Changing a nanobody against a Lacticaseibacillus minor capsid protein

The target is a minor capsid protein from Lacticaseibacillus, or possibly one domain of it: MAKDVRPIPMRALVDSIEVIEHQSATSTDNLGEPVRHRFERVLVQPVDKRQVTGGAGDSAQLQHIGNTLVFIDAINSVNVDGYSVKLGDKVEYGGVTRQVIQIDALKAWLPTPHHWEVWLQ

The starting design is a nanobody of 118 residues: QVQLVESGGGLVQPGGSLRLSCAASGFTFSDYAMIWVRQAPGKGPEWIAYINKYGNTLRDDSTKGRFTISRDNAKNTLYLQMTSLKPEDTALYYCARLDPSGGEIEYRGPGTQVTVSS

Predicted starting complex, target first:
């Protein structure tokens, strides 16, 4: 039987976030209160932009990486209500709200994602 | 043509150190996340270190902080610094390229053998 690469260890997944769903202009009944989705056992890291100096153009590349990265593990993270994060959503962490600007699904040996990387600005 | 070539393995005594290198060619190295994977005889592959294209790393709890992944995008090279090596670290170590667009691991090197024995 094929084994996937091990999940991100629980000791690394020390953070929780609230994902605030991007509201469509056409059909929300939640005037003033956007829908919120809790994710637990995630990892939040600052982005070190100095690491991109060797590989890309300066200003255009940096606009797409944001300042904050969230790791969501497919096995060990807790997605409380099953919501999938989407571009344009916002993430609240540590009292600060940032916008989701990029989502990468990372696969290892199996066709399903091992984890997701959610890039915030 | 995508190529990944590992080096730096060998026979080392317990407590020793090794630095593994993975030389990348045939693609824009700085655009890709990379991993180190090890495979010991009779065991499945084990993800031991991960670095994304911007240098963020996942902490390696399974090796208790003894292994450090890094990259030098100017040299198209991925590294694994291994310290305090133990016999259970004996394995074939290889690097692999991850596709951030949701692709699979399709490119990996042939690996370099690390043997920790007294």
């Amino acid at each position: 039987m094929a084994k996937d690469v091990r999940p991100i260890p629980m000791r690394a997944l020390v953070d929780s976030i609230e994902v605030i769903e991007h509201q469509s202009a056409t059909s929300t009944d939640n005037l003033g209160e956007p829908v919120r989705h809790r994710f637990e056992r995630v990892l939040v890291q600052p982005v070190d932009k100095r690491q991109v100096t060797g590989g890309a153009g300066d200003s255009a590349q940096l606009q797409h990486i944001g300042n904050t990265l969230v790791f969501i593990d497919a096995i060990n993270s807790v997605n409380v209500d099953g919501y999938s994060v989407k571009l344009g959503d916002k993430v609240e962490y540590g009292g600060v709200t940032r916008q989701v600007i990029q989502i990468d699904a990372l696969k290892a040996w199996l066709p399903t994602p091992h984890h997701w990387e959610v890039w915030l600005q | 043509q995508v190529q990944l070539v590992e080096s730096g393995g060998g026979l080392v005594q317990p407590g020793g150190s090794l630095r593994l290198s993975c030389a990348a060619s045939g693609f824009t190295f700085s655009d890709y996340a990379m991993i180190w994977v090890r495979q010991a005889p009779g065991k499945g592959p084990e993800w031991i270190a991960y670095i994304n294209k911007y240098g963020n790393t996942l902490r390696d709890d399974s090796t208790k902080g003894r292994f450090t992944i890094s990259r030098d995008n100017a040299k198209n090279t991925l590294y694994l610094q291994m310290t305090s090596l133990k016999p259970e670290d004996t394995a074939l170590y290889y690097c692999a390229r991850l596709d951030p667009s949701g692709g699979e691991i399709e490119y990996r090197g042939p690996g370099t053998q690390v043997t920790v024995s007294s």

Residues are numbered sequentially along each chain, without an antibody numbering scheme. All the structures and outcomes here are computed predictions, with no binding measurements behind them.

The starting nanobody meets the target with its framework and the CDR2 and CDR3 loops. CDR2 lies across the target's strands, where its Tyr50 hydrogen-bonds to target Glu117 and its Leu58 rests against target Ile8 and Phe71. The binder's Val37, Pro45, Tyr94 and Ile105 gather around Trp109 in a target loop. Framework residues Glu46 and Asp61 add salt bridges to target Arg6 and Arg11, respectively.

Trial 1. The binder takes Ala33→Gly/Leu98→Asn/Gly103→Arg. Ala33, in CDR1, has no consistent target contact; in CDR3, Leu98 grazes target Leu106 and Lys107, and Gly103 just reaches that lysine. The variant is expected to be a weaker binder than the starting design. It cannot be placed reliably on the target, and the loss cannot be assigned to any one change.

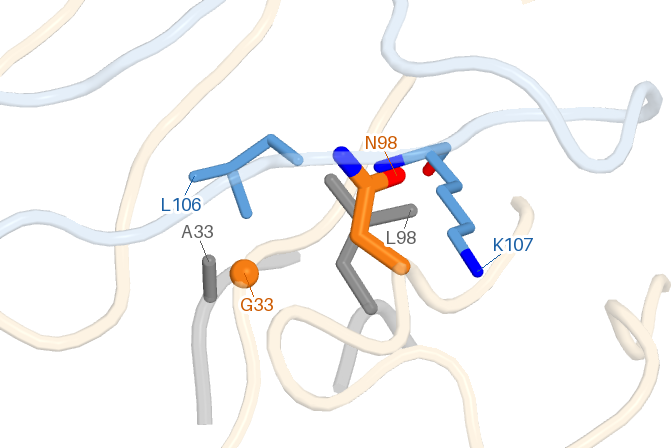
Leu98→Asn and Ala33→Gly, with old side chains in gray, new ones in orange, and target Leu106 and Lys107 in blue. These views use one predicted model apiece and draw its polar contacts as dashes; the description keeps to bonds found in a majority of the models.

Trial 2. Gly103→Ser alone adds a small polar side chain where CDR3 brushes target Lys107. The modelled interaction gets weaker, and no dependable binding arrangement emerges. The loop may need glycine's small size or backbone freedom here.

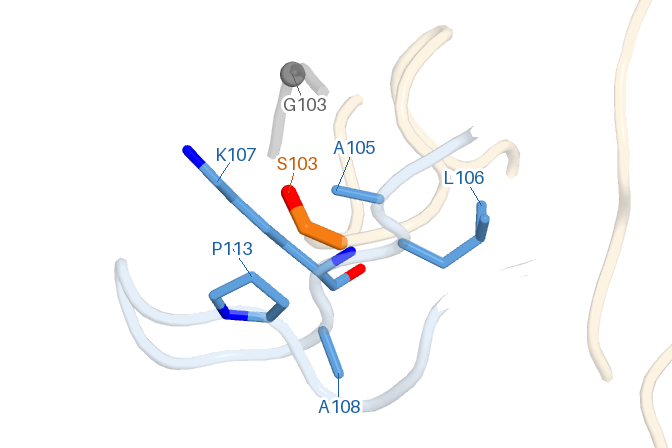
Gly103→Ser, laid onto the earlier design's pose, with target Leu106, Lys107 and Ala108.

Trial 3. Leu58→Ile moves the branch point of the CDR2 side chain resting on target Ile8 and Phe71. The change is predicted to be advantageous, giving a new best design so far. Isoleucine keeps those partners and adds target Leu43, which suggests a closer fit to this hydrophobic patch. Binder Leu98 and the backbone of Asp99 also engage target Lys107, although binder Asn56 loses its hydrogen bonds to target Gln45 and Pro46.

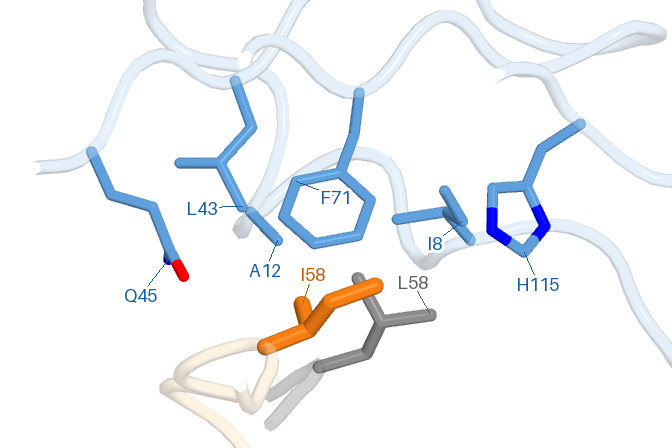
Leu58→Ile among target Ile8, Leu43 and Phe71.

Trial 4. Leu98→Ala shortens a CDR3 side chain that now lies along target Leu106, Lys107 and Ala108. This is predicted to destabilize the complex. Alanine only skims Leu106 and Lys107, and the neighbouring binder Asp99 loses its backbone hydrogen bond to Lys107. Leucine's bulk probably both covers this surface and steadies the adjoining backbone.

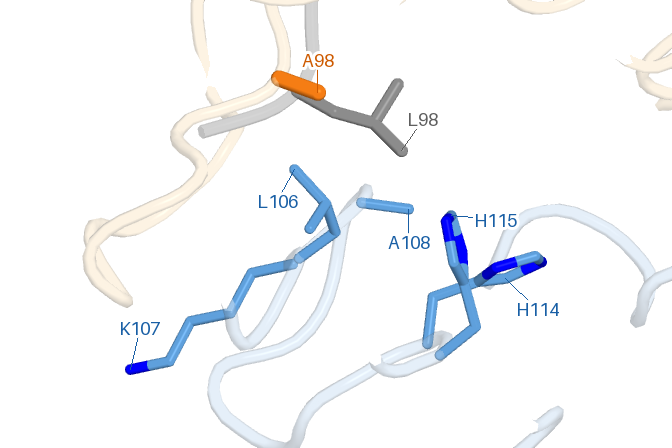
Leu98→Ala beside target Leu106, Lys107 and Ala108.

Trial 5. In CDR2, Gly55→Trp puts a large aromatic ring where glycine makes only glancing contact with target Val52. The result is expected to be a weaker binder. Tryptophan settles against target Gln51 and Val52, and binder Asn56 regains its hydrogen bond to target Gln45, so the contacts do not explain the result. One possibility is that the loop bends more comfortably with glycine.

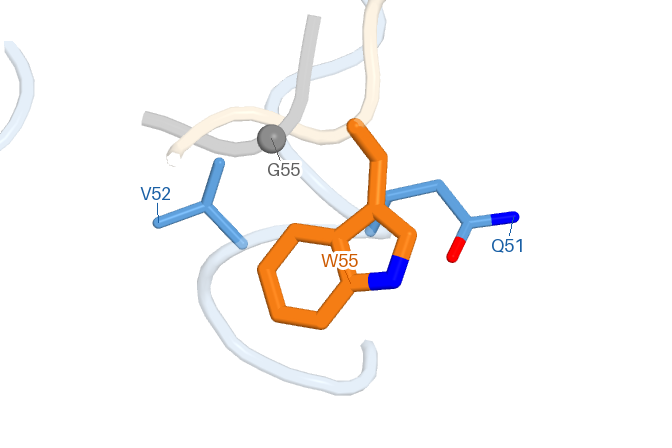
Gly55→Trp next to target Gln51 and Val52.

Trial 6. Asn56→Gly removes the CDR2 side chain that leans on target Leu69. The modelled interaction gets much weaker, and the nanobody's position becomes uncertain. Besides giving up that contact, the change puts a glycine directly after binder Gly55, which may leave the loop too flexible.

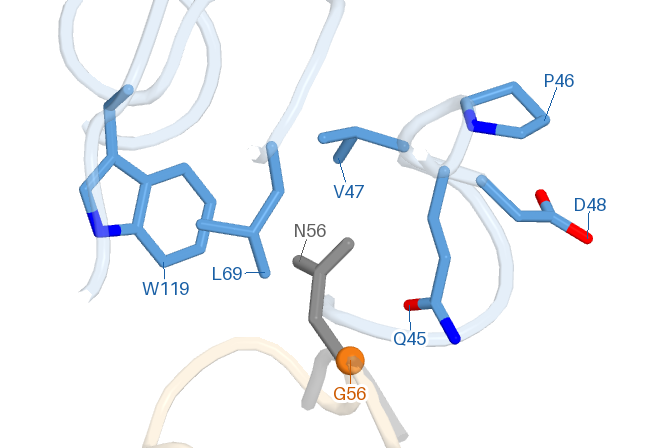
Asn56→Gly with target Gln45, Pro46, Leu69 and Trp119.

Trial 7. Ala33→Lys brings a long, positively charged side chain to a CDR1 position now in faint contact with target Leu106. It is predicted to be highly damaging, and no reliable complex is found. Target Asp104 and Glu117 offer opposite charges nearby, but lysine may lack the room to make use of them.

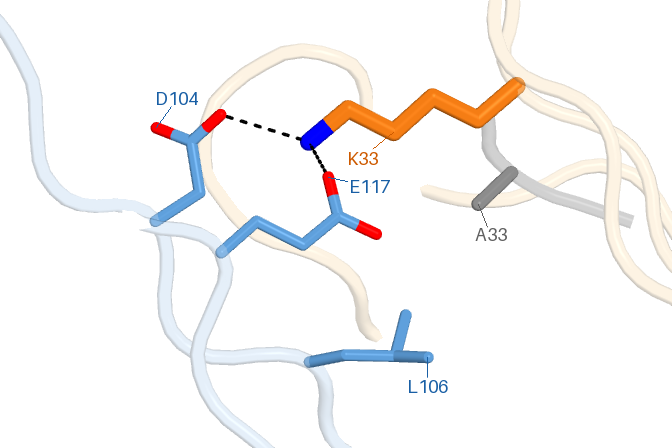
Ala33→Lys with target Asp104, Leu106 and Glu117.

Trial 8. Tyr50→Thr replaces the CDR2 residue that sits against target Phe71, His115 and Glu117 and hydrogen-bonds to the glutamate. This variant is expected to be a far weaker binder. Its placement is too uncertain to read contacts from. Threonine keeps a hydroxyl group, but probably cannot carry it as far as Glu117 or fill the space left by the ring.

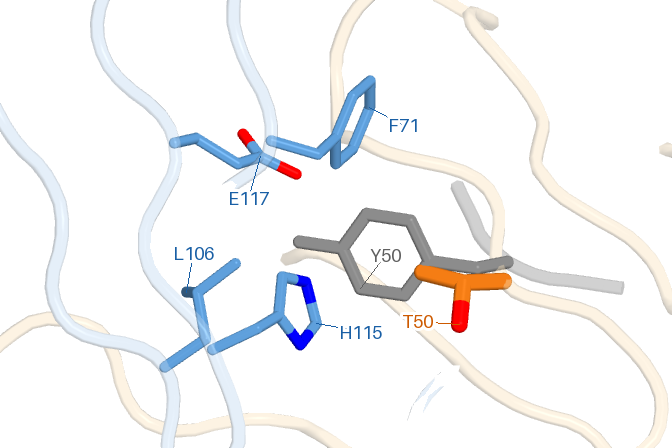
Tyr50→Thr facing target Phe71, His115 and Glu117.

Trial 9. Asn52→His alters another CDR2 residue that touches and hydrogen-bonds to target Glu117. The change is predicted to destabilize the complex. Histidine keeps the hydrogen bond and reaches target Leu69 and Trp119, but binder Tyr50 loses its packing against Glu117, as does binder Leu98 against target Lys107. The larger ring may win its contacts at the expense of others.

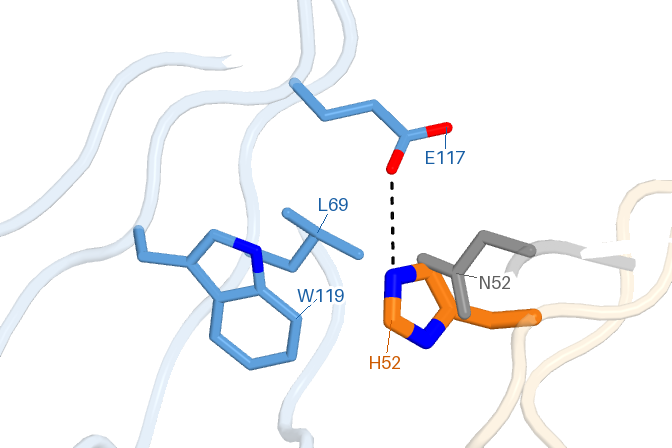
Asn52→His near target Leu69, Glu117 and Trp119.

Trial 10. Ile58→Leu/Pro100→Glu/Ile105→Leu restores the original residue at 58 and alters CDR3. Ile58 sits on target Ile8, Leu43 and Phe71, while Pro100 grazes target Ala105 through Lys107 and Ile105 grazes target Ala108 and Trp109. The modelled interaction gets stronger, and all three changes carry forward. Leu58 gives up target Leu43, Glu100 only brushes target Ala105, and Leu105 only brushes target Trp109. The benefit may be indirect, since binder Asn56 recovers its hydrogen bonds to target Gln45 and Pro46, and binder Ile51 meets target Gln51. No single change can be credited.

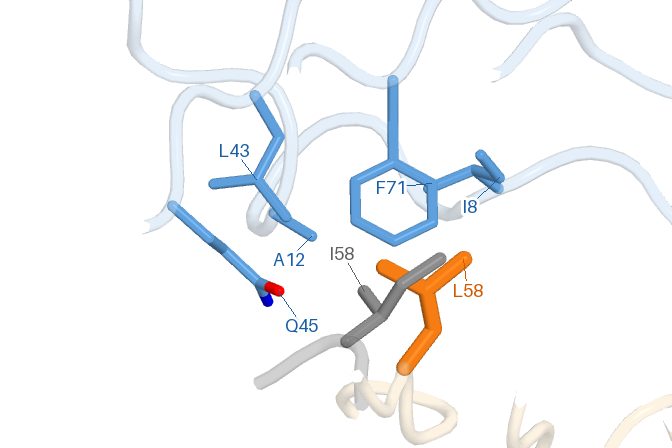
Ile58→Leu among target Ile8, Leu43 and Phe71.

Trial 11. Asn52→His is made on this new background, where the asparagine hydrogen-bonds to target Glu117 and also touches target Trp119. Here it is predicted to be severely damaging, and the binder finds no well-defined position. Together with trial 9, this suggests that the site suits a compact amide better than a ring.

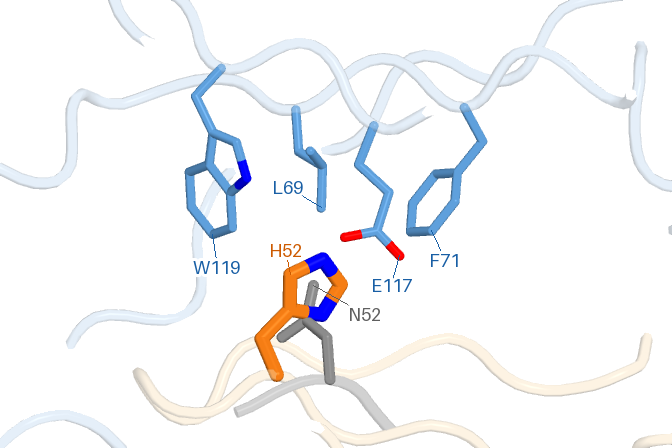
Asn52→His with target Leu69, Phe71, Glu117 and Trp119.

Trial 12. Thr57→Asn changes a CDR2 residue that rests against target Gln51 and hydrogen-bonds through its backbone to target Gln45. A much weaker binder is expected. The backbone bond survives, but the Gln51 contact goes. Threonine's branched side chain favors an extended backbone, so it may also help hold this segment in shape.

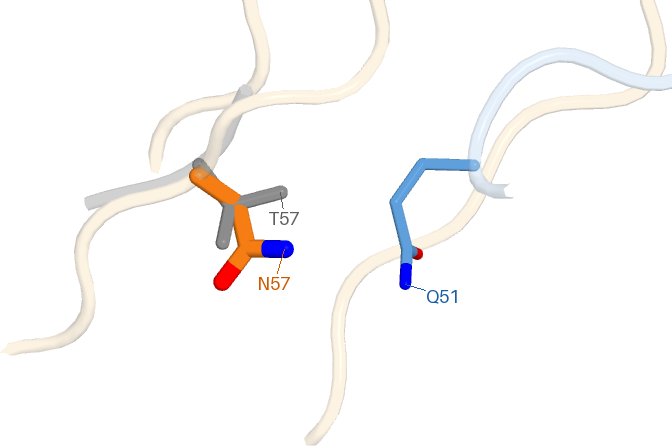
Thr57→Asn beside target Gln51.

Trial 13. Thr57→Tyr puts an aromatic ring in place of the same threonine, with its contacts to target Gln45 and Gln51. This is predicted to destabilize the complex greatly. Again the Gln45 bond stays and the Gln51 contact disappears. Backbone hydrogen bonds from binder Asn56 to target Asp48 and from binder Ala74 to target Gly54 are also lost. With such different replacements faring alike, threonine's short, branched shape seems to matter.

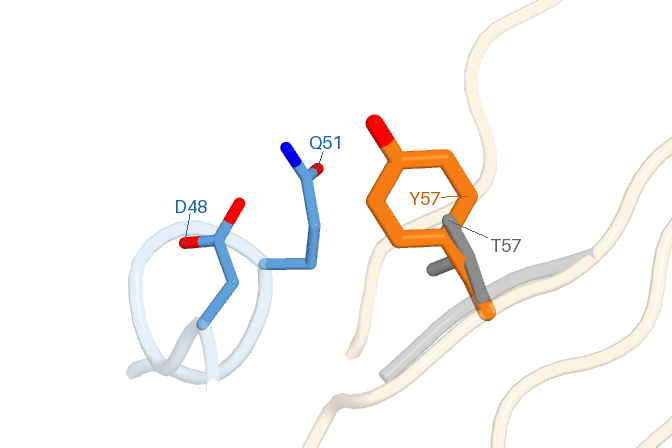
Thr57→Tyr beside target Asp48 and Gln51.

Trial 14. The changes are Leu58→Phe/Leu98→Ala/Leu105→Ile. Leu58 contacts target Ile8 and Phe71, Leu98 covers target Leu106 through Ala108, and Leu105 just reaches target Trp109. The modelled interaction gets far weaker, leaving no trustworthy picture of the interface. Alanine at 98 is unfavorable alone in trial 4 and probably contributes, but the effects of the other changes cannot be separated.

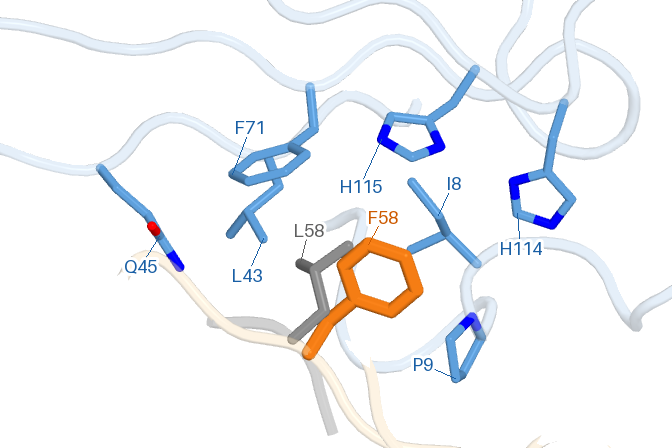
Leu58→Phe with target Ile8, Pro9, Leu43 and Phe71.

Trial 15. Ala96→Ile enlarges a residue at the base of CDR3 that touches target Trp109. The variant is expected to be a much stronger binder and becomes the best design so far. Isoleucine keeps Trp109 and also reaches target Val5, probably filling hydrophobic space that alanine leaves open. Elsewhere, binder Leu58 gains target Leu43, and the backbone of binder Arg59 bonds to target Gln45, while binder Ile35 and Trp47 let go of Val5.

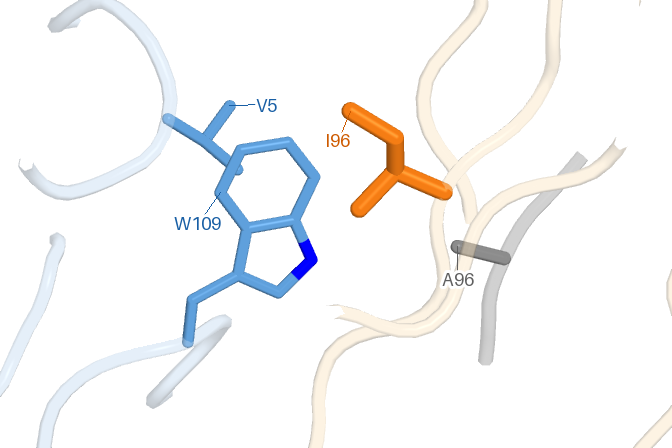
Ala96→Ile with target Val5 and Trp109.

Trial 16. Gly103→Trp adds a bulky ring where the CDR3 backbone now hydrogen-bonds to the backbone of target Ala108. The change is predicted to be very damaging. Tryptophan lies against target Leu110 and Pro111, but the backbone bond is gone, along with binder Tyr50's hydrogen bond to target His115. Since even serine is unfavorable here, the loop probably depends on a conformation or close approach that glycine allows.

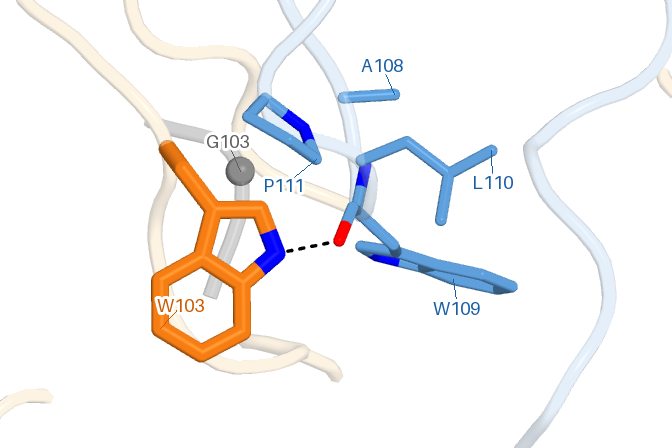
Gly103→Trp along target Ala108, Trp109, Leu110 and Pro111.

Trial 17. Ile96→Met swaps the branched side chain touching target Val5 and Trp109 for a longer, more flexible one. The modelled interaction gets much weaker. Methionine keeps these partners and adds target Ala108, but the nanobody shifts, breaking its Tyr50 bond to target His115 and its Leu58 contact with target Leu43. Shape therefore appears to count here as well as hydrophobicity.

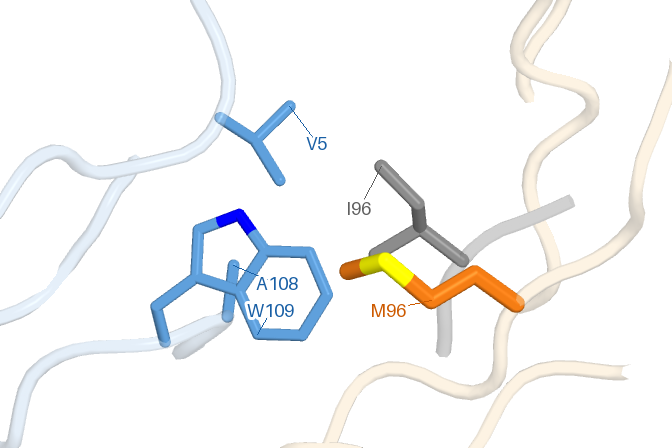
Ile96→Met with target Val5, Ala108 and Trp109.

Trial 18. Phe29→Ile changes a CDR1 residue with no lasting contact to the target. It is predicted to destabilize the complex. Isoleucine makes no regular contact either, yet binder Asn56 loses target Leu69, binder Leu98 loses target His114, and binder Gly103 loses its bond to target Ala108. Phenylalanine may support the binding loops from within the nanobody's fold.

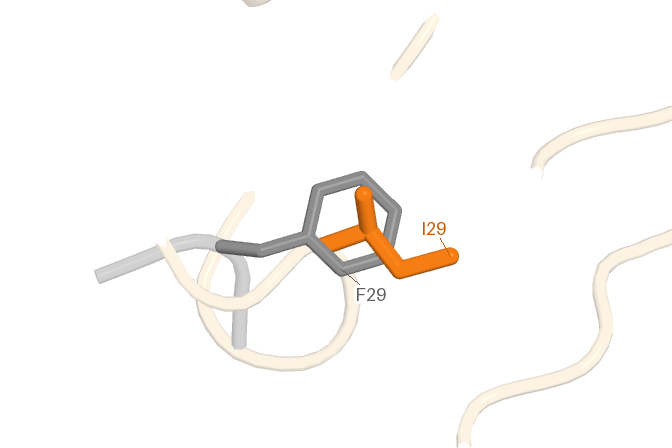
Phe29→Ile, with no target residue close enough to be drawn.

Trial 19. Leu98→Thr puts a shorter, polar side chain where CDR3 covers target Leu106, Lys107, Ala108 and His114. The variant is expected to be a far weaker binder. Threonine keeps only light contact with Lys107 and Ala108, and the nanobody moves, gaining a salt bridge from its Glu46 to target Arg6 but losing its Tyr50 bond to target His115. Like alanine, threonine seems to offer too little nonpolar bulk.

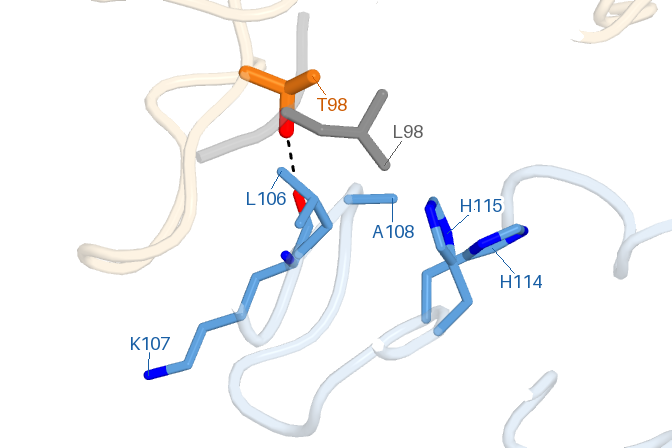
Leu98→Thr beside target Leu106, Lys107, Ala108 and His114.

The best design overall comes from trial 15. It differs from the start by Ala96→Ile/Pro100→Glu/Ile105→Leu, has a confidently modelled interface, and is expected to be a much stronger binder than the starting design.

Its sequence is: QVQLVESGGGLVQPGGSLRLSCAASGFTFSDYAMIWVRQAPGKGPEWIAYINKYGNTLRDDSTKGRFTISRDNAKNTLYLQMTSLKPEDTALYYCIRLDESGGELEYRGPGTQVTVSS

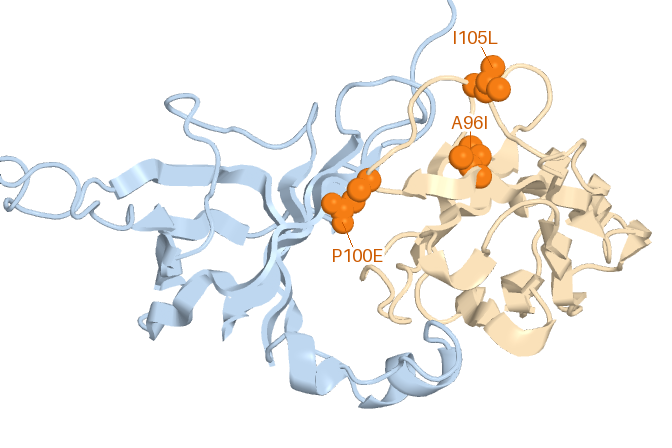
The whole final complex, with the target in pale blue, the binder in pale orange, and the side chains that differ from the start as orange spheres.

Against the target's strands, the predictions favor a closely fitted CDR2. That means tyrosine at 50 to hydrogen-bond with target His115 and Glu117, compact asparagines at 52 and 56, glycine at 55 and threonine at 57. Position 58 suits a branched aliphatic side chain over target Ile8, Leu43 and Phe71. Isoleucine comes out ahead in the direct comparison, though the final design carries leucine.

In CDR3, the predictions favor isoleucine at 96 against target Val5 and Trp109, leucine at 98 along target Leu106 through Ala108, and glycine at 103, whose backbone bonds to Ala108. The case for binder Glu100 and Leu105 is less clear, because neither is tested alone and Glu100 ends up near the like charge of target Asp104. The framework completes the interface, with its Trp47 over target Pro7 through Pro9 and its Asp60 paired with target Arg11.

The predictions argue against shrinking binder residues 50, 56 and 98, or introducing lysine at 33, histidine at 52 or methionine at 96. They also favor keeping binder Phe29, although it lies away from the target. Extra contact alone is a poor guide, as the tryptophans at 55 and 103 show. The modelled target favors added bulk where it fits without disturbing the packing and backbone hydrogen bonds that carry the interface.